# Exploring an antibody interface with peptidyl-tRNA hydrolase

The target was peptidyl-tRNA hydrolase from Pseudomonadota: MALADDMPVADVDHLYQYAIIPSSLEMPAGKLSAQTGHAYGDSLHVAERMDPERVARYRNAAHGGSKVTLKAKNQQQLISAFNKARQMGIPCALVVDRHHILPPHFDGSPIITALGIGPCTKAECREVTKKFQCL

The starting antibody Fv, numbered sequentially along each chain, was: VH: QVQLVQSGAEVKKPGASVKVSCKASGYTYHNSNYHWVRQAPGQGLEWMGRITYFYGEAKYAPRLQDRVTMTRDTSTSTVYMELSSLRSEDTAVYYCAREFVLGYEMIFVWGQGTTVTVSS VL: DVVMTQSPLSLPVTLGQPASISCKSSQSLVDEDGDTYLNWFQQRPGQSPRRLIYKVSNRDSGVPDRFSGSGSGTDFTLKISRVEAEDVGVYYCMQITLDPSTFGQGTRLEIK

A model of the two together, with the target as the first chain:
């Protein structure tokens, strides 16, 4: 029986990192790229302190570790996802931009620009990630 | 093959404290939650609190929050529940339970229980 | 606190017959993501509890398919399509959606 069209069959042990961004902020590509980079890096740092063997496995996987970018509607969805990931004990980190001025959304006040999740298997973080689409 | 083994039965006097341990055997998933649940003789289950293994962060039932502390030791794969200022009504079987993901399965396993008897 | 109310509290059942246990919550168990963390546990005499159902309707591994869960919002049901002797015990619903997590009072299932 053929699998679903264009959906890869994921290895149950395959580790991913996710960066979730709030579409409502309309970040330009350069800023978006930097914020997702912070999300991946900060979440990986959190994971390494507590589960260095998982992080080593992630870094040694093909391509240096799978990374996925997801989109959320707004900052509130990032806060909700963060709280859920934290309560579940999943490595995660919020990225807060405190100094950027780029109207209309960036006036120099603190703004949540991304949420990093993982490294984790799809099954481990599905309850957090399942409602977000790929960017 | 993951099992939870709890510390042995305890007899305590009112006003004392008890610390129950819960050790995971086999593979330890850092992204798991531990619940503590007690059952007084002839009674139903009462949720006492939970602790995230990864973060070591606990949430407690409001009725017990002034007397209960939950901690974890990642070097021994063990979680602890300590209940202070014991009363006769704290006589119960104390269970730990662990919730985590293994492969595609969501797993929820219980320890064998620890009987705590509080009597004069 | 969310109050979980089970009915009946005592459920005598003839072997081979169906059984149904109700669990009602004092407020909605749907979280802001649309998830409902309502579990069912079985406790056989003298044993630790065992989870049967998670997230309303998902059967745990190794749980016979005669057990099923359903419901939404505040109203939930555990059904056993054909009761067997090994099903004797107390059944609890538990919600984890809202802090503090809370159990129902339990339903004692007995044969005959």
């Amino acid at each position: 029986m053929a699998l679903a069209d264009d959906m890869p069959v994921a290895d149950v042990d395959h580790l991913y990192q996710y960066a979730i961004i709030p579409s409502s902020l309309e970040m330009p590509a350069g800023k978006l790229s930097a914020q997702t980079g912070h999300a991946y890096g900060d979440s990986l740092h959190v994971a390494e302190r507590m589960d260095p063997e998982r992080v080593a496995r992630y870094r040694n996987a093909a391509h240096g570790g799978s990374k996925v970018t997801l989109k959320a509607k707004n900052q509130q969805q990032l806060i909700s996802a963060f709280n859920k990931a934290r309560q579940m004990g999943i490595p995660c980190a919020l990225v807060v931009d405190r100094h950027h001025i780029l109207p209309p959304h960036f006036d120099g006040s603190p703004i949540i620009t991304a949420l990093g999740i993982g490294p984790c298997t799809k099954a481990e973080c599905r309850e957090v990630t399942k409602k977000f689409q790929c960017l | 093959q993951v099992q939870l083994v709890q510390s042995g039965a305890e007899v305590k006097k009112p006003g004392a404290s008890v610390k129950v341990s819960c050790k995971a055997s086999g593979y330890t998933y850092h992204n798991s939650n531990y619940h503590w649940v007690r059952q007084a003789p002839g009674q139903g289950l009462e949720w006492m609190g939970r602790i995230t293994y990864f973060y070591g962060e606990a949430k407690y039932a409001p009725r017990l929050q002034d007397r209960v502390t939950m901690t974890r030791d990642t070097s021994t794969s063990t979680v602890y529940m300590e209940l202070s200022s014991l009363r006769s009504e704290d006589t119960a079987v104390y269970y730990c339970a662990r919730e985590f993901v293994l492969g595609y399965e969501m797993i929820f396993v219980w320890g064998q229980g620890t009987t705590v008897t509080v009597s004069s | 606190d969310v109050v979980m109310t089970q009915s009946p509290l005592s459920l005598p059942v003839t072997l081979g017959q169906p059984a149904s246990i109700s669990c009602k919550s004092s407020q909605s168990l749907v979280d802001e993501d649309g998830d409902t963390y309502l579990n069912w546990f079985q406790q056989r005499p003298g044993q630790s509890p065992r989870r049967l159902i998670y997230k309303v309707s998902n059967r745990d591994s190794g749980v016979p398919d005669r057990f099923s869960g359903s419901g939404s919002g505040t109203d939930f049901t555990l059904k056993i399509s054909r009761v067997e002797a090994e099903d004797v015990g107390v059944y609890y619903c538990m919600q984890i959606t809202l802090d503090p997590s809370t159990f129902g009072q339990g339903t004692r299932l007995e044969i005959k």

No experiments stand behind these structures or binding outcomes; all are predictions.

## Polar contacts of CDR-L1 and CDR-H1

Carrying heavy-chain S32K and light-chain D35N, the first candidate was predicted to bind far worse than its parent, the starting design. Heavy-chain S32 had only grazed target M88, whereas light-chain D35 had formed salt bridges with target K84 and K130, despite lying near the acidic target E127. The candidate could not be placed reliably on the target. Losing the charge that paired with those lysines was a plausible cause, but the longer, positive K32 could also have been responsible.

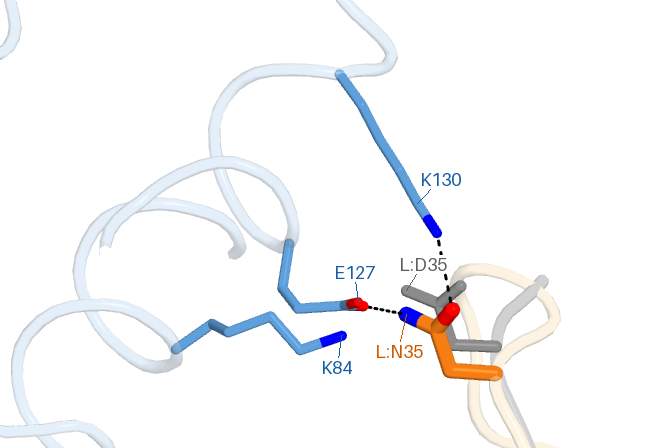
Light-chain D35N is shown with the old side chain in gray, the new one in orange, and target K84, E127 and K130 in blue. Only one of the repeated predictions is pictured each time, with dashes for its possible hydrogen bonds; a bond that most other predictions lack is treated as absent in the text.

Next to the parent, the heavy-chain H30Y/V101D candidate bound far worse in the prediction. H30 had hydrogen-bonded to target D51 and the backbone of target M50, while V101, in CDR-H3, had rested against target A123 and E124. No dependable structure emerged. An aspartate beside target E124 might have been repelled, and tyrosine might not have fitted in place of histidine, but the two effects could not be separated.

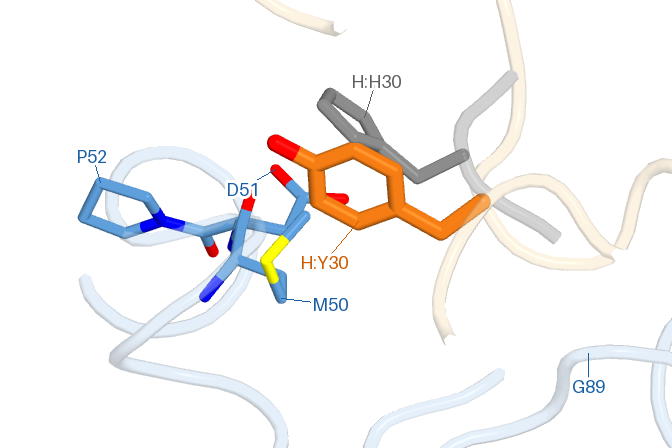
Heavy-chain H30Y is overlaid on the parent's pose beside target M50, D51, P52 and G89.

The short version for light-chain D31N: likely worse binding than the parent. D31 had formed a salt bridge with target K84, which N31 only brushed. Asparagine is about the size of aspartate but neutral, so this single change suggested that the charge itself mattered. The starting design remained the parent.

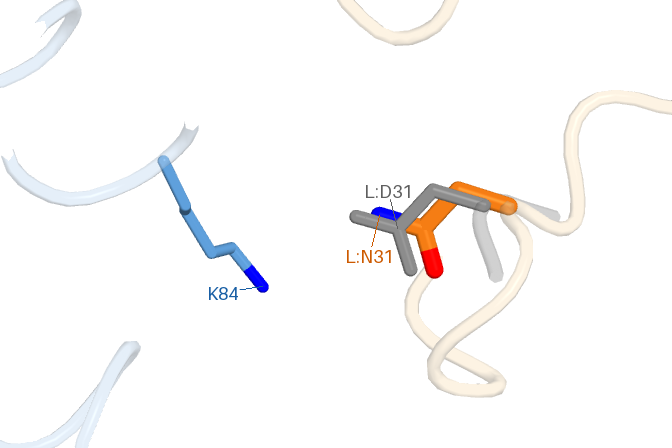
Light-chain D31N is shown next to target K84.

## CDR-H2 and the surface around target G89

Computed for heavy-chain T52R/V101D: much weaker binding than the parent. T52 had sat against target Q87 and G89, and V101 against target A123 and E124, but the candidate's contacts could not be established. Arginine may have been too large for the site, or unwelcome near target R86. V101D had now appeared in two large losses, which made it suspect, although neither tested it alone.

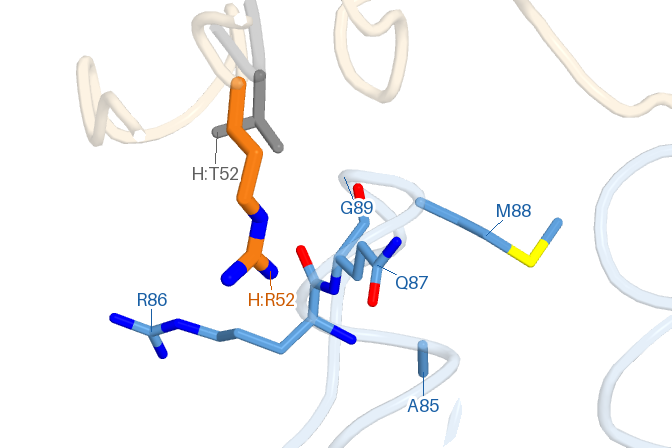
Heavy-chain T52R is overlaid on the parent's pose along target residues A85 to G89.

The predicted consequence of heavy-chain F54Q was greatly weakened binding. In the parent, the F54 ring lay on a largely nonpolar patch formed by target V46, A47, M50, G89 and P91. With glutamine there, the binding arrangement became uncertain. A flexible, polar amide was probably a poor substitute for a flat ring that could shield this surface from water.

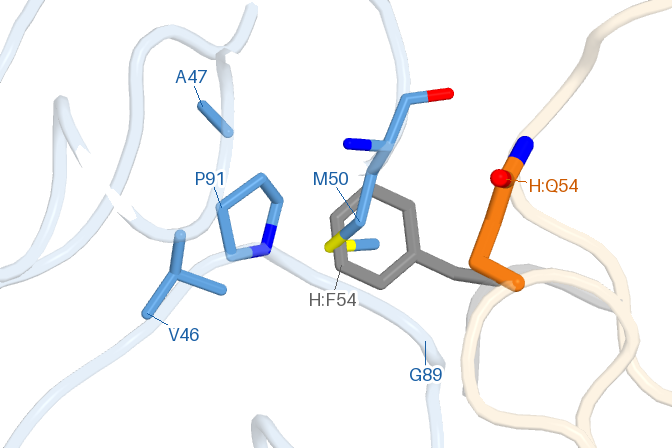
Heavy-chain F54Q is shown among target V46, A47, M50, G89 and P91.

Heavy-chain T52V was tried next, and modelled binding rose above the parent's. T52 had contacted target Q87 and G89, and V52 kept the contact with Q87. Elsewhere, heavy-chain framework residue T74 came against target M50, while heavy-chain H30 lost its hydrogen bond to target D51 and heavy-chain F54 lost contact with target A47.

These mixed shifts did not clearly explain the gain. Valine has a methyl group in place of threonine's hydroxyl, so it may have been easier to bury in the same space. This candidate became the parent.

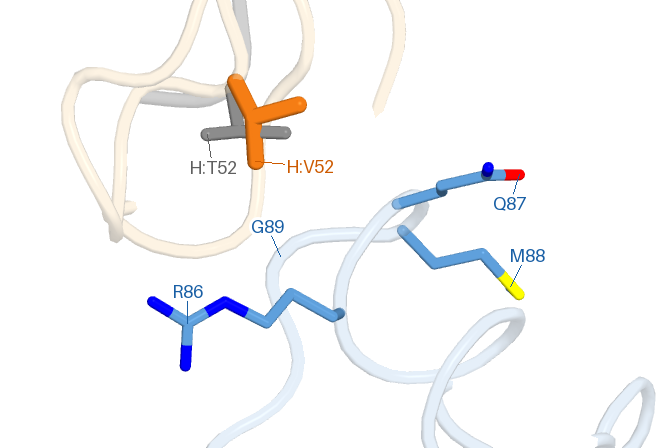
Heavy-chain T52V is shown beside target R86, Q87, M88 and G89.

## CDR-H1 and CDR-H3

Carrying heavy-chain Y29R/N33H, the binder was expected to bind far worse than the new parent. Y29 had made only glancing contact with target E124, and N33 had hydrogen-bonded to the backbone of target Q87. The candidate gave no trustworthy complex. Histidine may have disrupted that hydrogen bond, or removing the tyrosine may have altered the loop's shape.

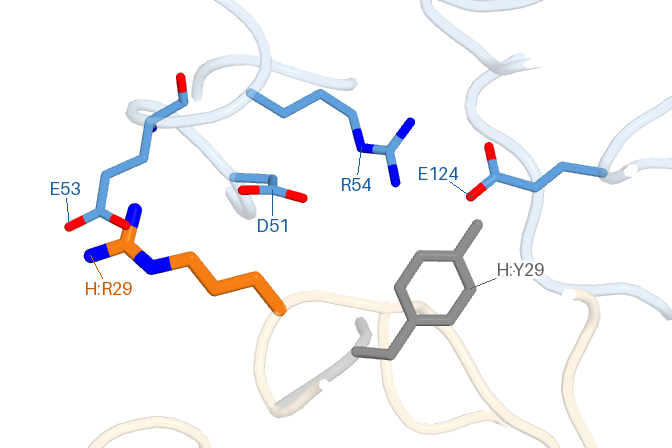
Heavy-chain Y29R is overlaid on the parent's pose near target D51, E53, R54 and E124.

Compared with the parent, the heavy-chain N31I/L102K candidate was predicted to bind better. N31 had only skimmed target R54, M88, G89, P91 and E124, whereas I31 settled against target R54, I90 and P91. Heavy-chain H30 also regained its hydrogen bond to target D51.

Isoleucine plausibly suited the nonpolar side chains there, along with the hydrocarbon stretch of the arginine. Neither L102 nor K102 touched the target consistently, so the contacts pointed toward N31I, although an indirect contribution from L102K remained possible. Both changes joined T52V in the parent.

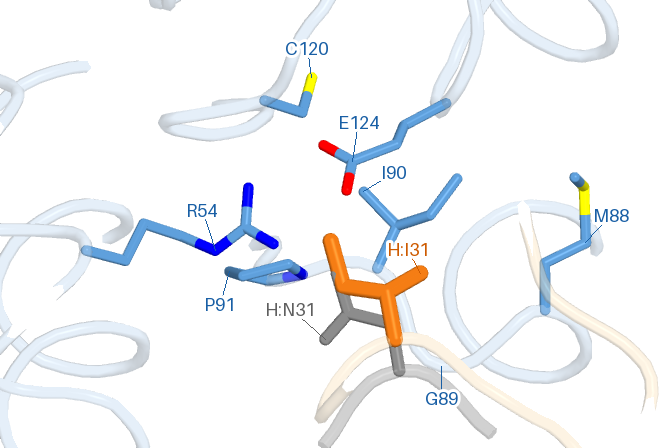
Heavy-chain N31I is shown with nearby target residues, including R54, I90, P91 and E124.

In short, heavy-chain Y104E likely made no difference to binding. Y104 had leaned on target M7 and V12. E104 kept the contact with V12, lost M7 and formed a salt bridge with target R126. The new charge pairing may have offset the lost aromatic contact, and the change was not carried forward.

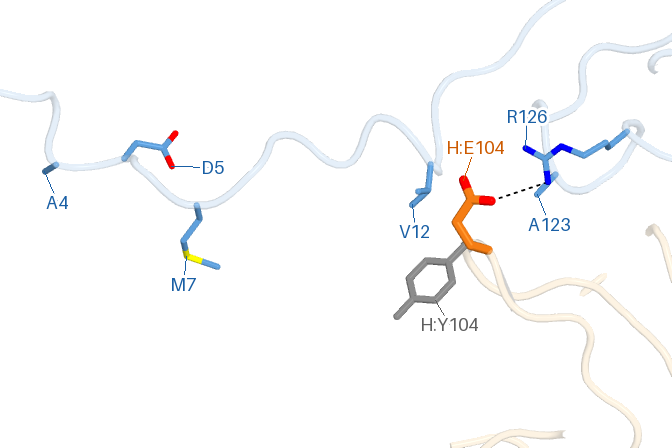
Heavy-chain Y104E is shown with nearby target residues, including M7, V12 and R126.

## The surface around target M50 and P91

Computed for heavy-chain I31F/F54V: much weaker binding than the parent. F31 retained target R54 and P91 but exchanged target I90 for E124. V54 still met target M50 and G89 but no longer reached target V46 or P91. Both replacements were hydrophobic, which suggested that size and shape mattered too, though neither could be blamed alone.

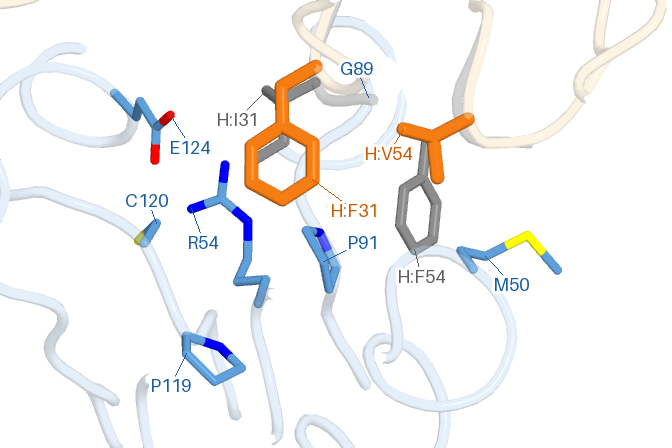
Heavy-chain I31F/F54V is shown with target residues including M50, R54, G89, P91 and E124.

The modelled consequence of heavy-chain Y27F/F54Y was weakened binding relative to the parent. Y27 had lightly touched target R57, and F27 made no lasting contact. Y54 gained hydrogen bonds to the backbone of target V46 and A47 but lost contact with target P91, and heavy-chain H30 lost its hydrogen bond to target D51. The added hydroxyl may have drawn the ring out of a better position, although Y27F could have contributed. New hydrogen bonds did not guarantee a better prediction.

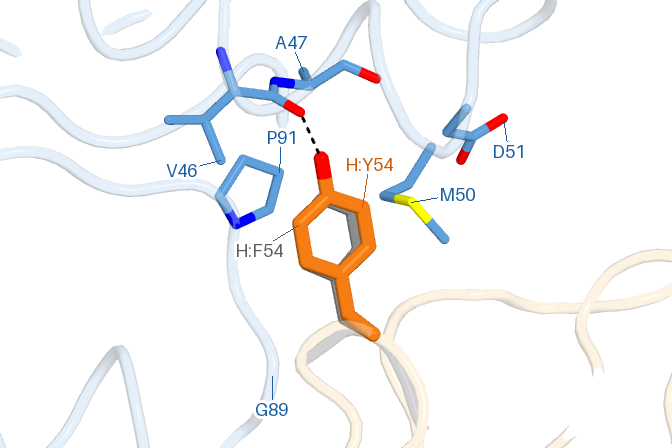
Heavy-chain F54Y is shown with target residues including V46, A47, M50 and P91.

When heavy-chain H30K was tried, predicted binding held about steady. Like histidine, lysine hydrogen-bonded to the backbone of target M50 and lay against target D51. It lost the hydrogen bond to D51 but made closer contact with M50, apparently an even exchange. The parent kept H30.

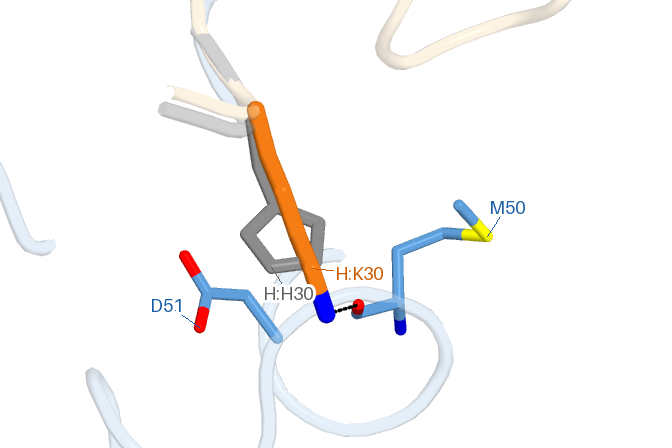
Heavy-chain H30K is shown beside target M50 and D51.

## Contacts along target S80 to C92

Carrying light-chain E32Q/Y37N, the binder was predicted to bind much like the parent. E32 had scarcely reached target S80, whereas Q32 hydrogen-bonded to it. Y37 had rested against target K84 and E127 and hydrogen-bonded to both, while the shorter N37 made no persistent contact. Either the tyrosine contributed less than its contacts implied, or Q32 compensated for its loss. Neither change was kept.

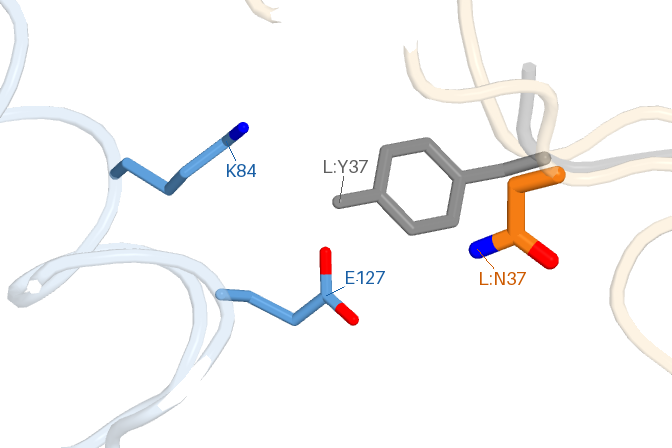
Light-chain Y37N is shown beside target K84 and E127.

Next to the parent, the heavy-chain I31N/Y55W candidate was computed to bind worse. Returning to N31 replaced close contact with target R54, I90 and P91 with only faint contacts in that area. Y55 had lain against target V46, R86, G89 and I90 and hydrogen-bonded to the backbone of target I90 and C92. W55 contacted target V46, R86 and C92, and bonded to the R86 backbone instead.

Heavy-chain H30 again lost its hydrogen bond to target D51. The result fitted a useful role for I31, but losing the tyrosine's backbone contacts could also have mattered. The parent was retained.

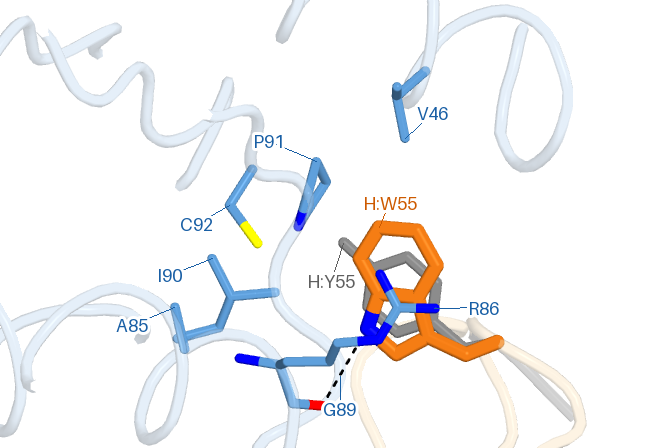
Heavy-chain Y55W is shown with target residues including V46, R86, I90 and C92.

## The whole interface

The best design carried heavy-chain N31I/T52V/L102K with an unchanged light chain, and it was predicted to bind far better than the start, with a confidently modelled interface.

Its sequence was: VH: QVQLVQSGAEVKKPGASVKVSCKASGYTYHISNYHWVRQAPGQGLEWMGRIVYFYGEAKYAPRLQDRVTMTRDTSTSTVYMELSSLRSEDTAVYYCAREFVKGYEMIFVWGQGTTVTVSS VL: DVVMTQSPLSLPVTLGQPASISCKSSQSLVDEDGDTYLNWFQQRPGQSPRRLIYKVSNRDSGVPDRFSGSGSGTDFTLKISRVEAEDVGVYYCMQITLDPSTFGQGTRLEIK

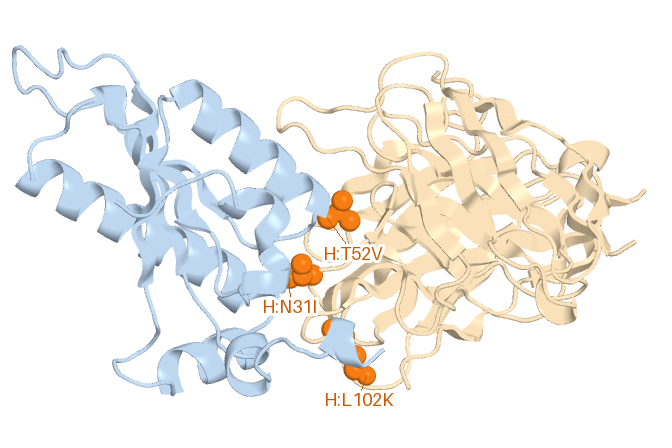
The final complex is shown with the target in pale blue, the binder in pale orange, and the side chains that differ from the start as orange spheres.

The predictions favored well-fitted nonpolar side chains on the target surface around V46, M50 and G89 to P91. Heavy-chain F54 had the clearest support, since every candidate that replaced it fared worse, although only glutamine was tested alone. Valine was preferred to threonine at heavy-chain position 52. Paired changes pointed to isoleucine at heavy-chain position 31, and to keeping the hydrogen bonds from heavy-chain N33 and Y55 to the target backbone.

Opposite target K84, K130 and K131, the predictions favored acidic side chains. Light-chain D31, D33 and D35 supplied the salt bridges, with the most direct evidence for D31. Heavy-chain E57 paired with target R86 but was never varied. There was more latitude at heavy-chain positions 30 and 104, which accepted lysine and glutamate respectively, and light-chain E32Q/Y37N was tolerated as a pair.

The changes to avoid, by these predictions, were replacing the heavy-chain F54 ring with a polar side chain and neutralizing light-chain D31. Less certainly, because they came paired with other changes, the predictions also disfavored neutralizing light-chain D35, placing a long, positive residue at heavy-chain position 52, and putting an acid at heavy-chain position 101 beside target E124.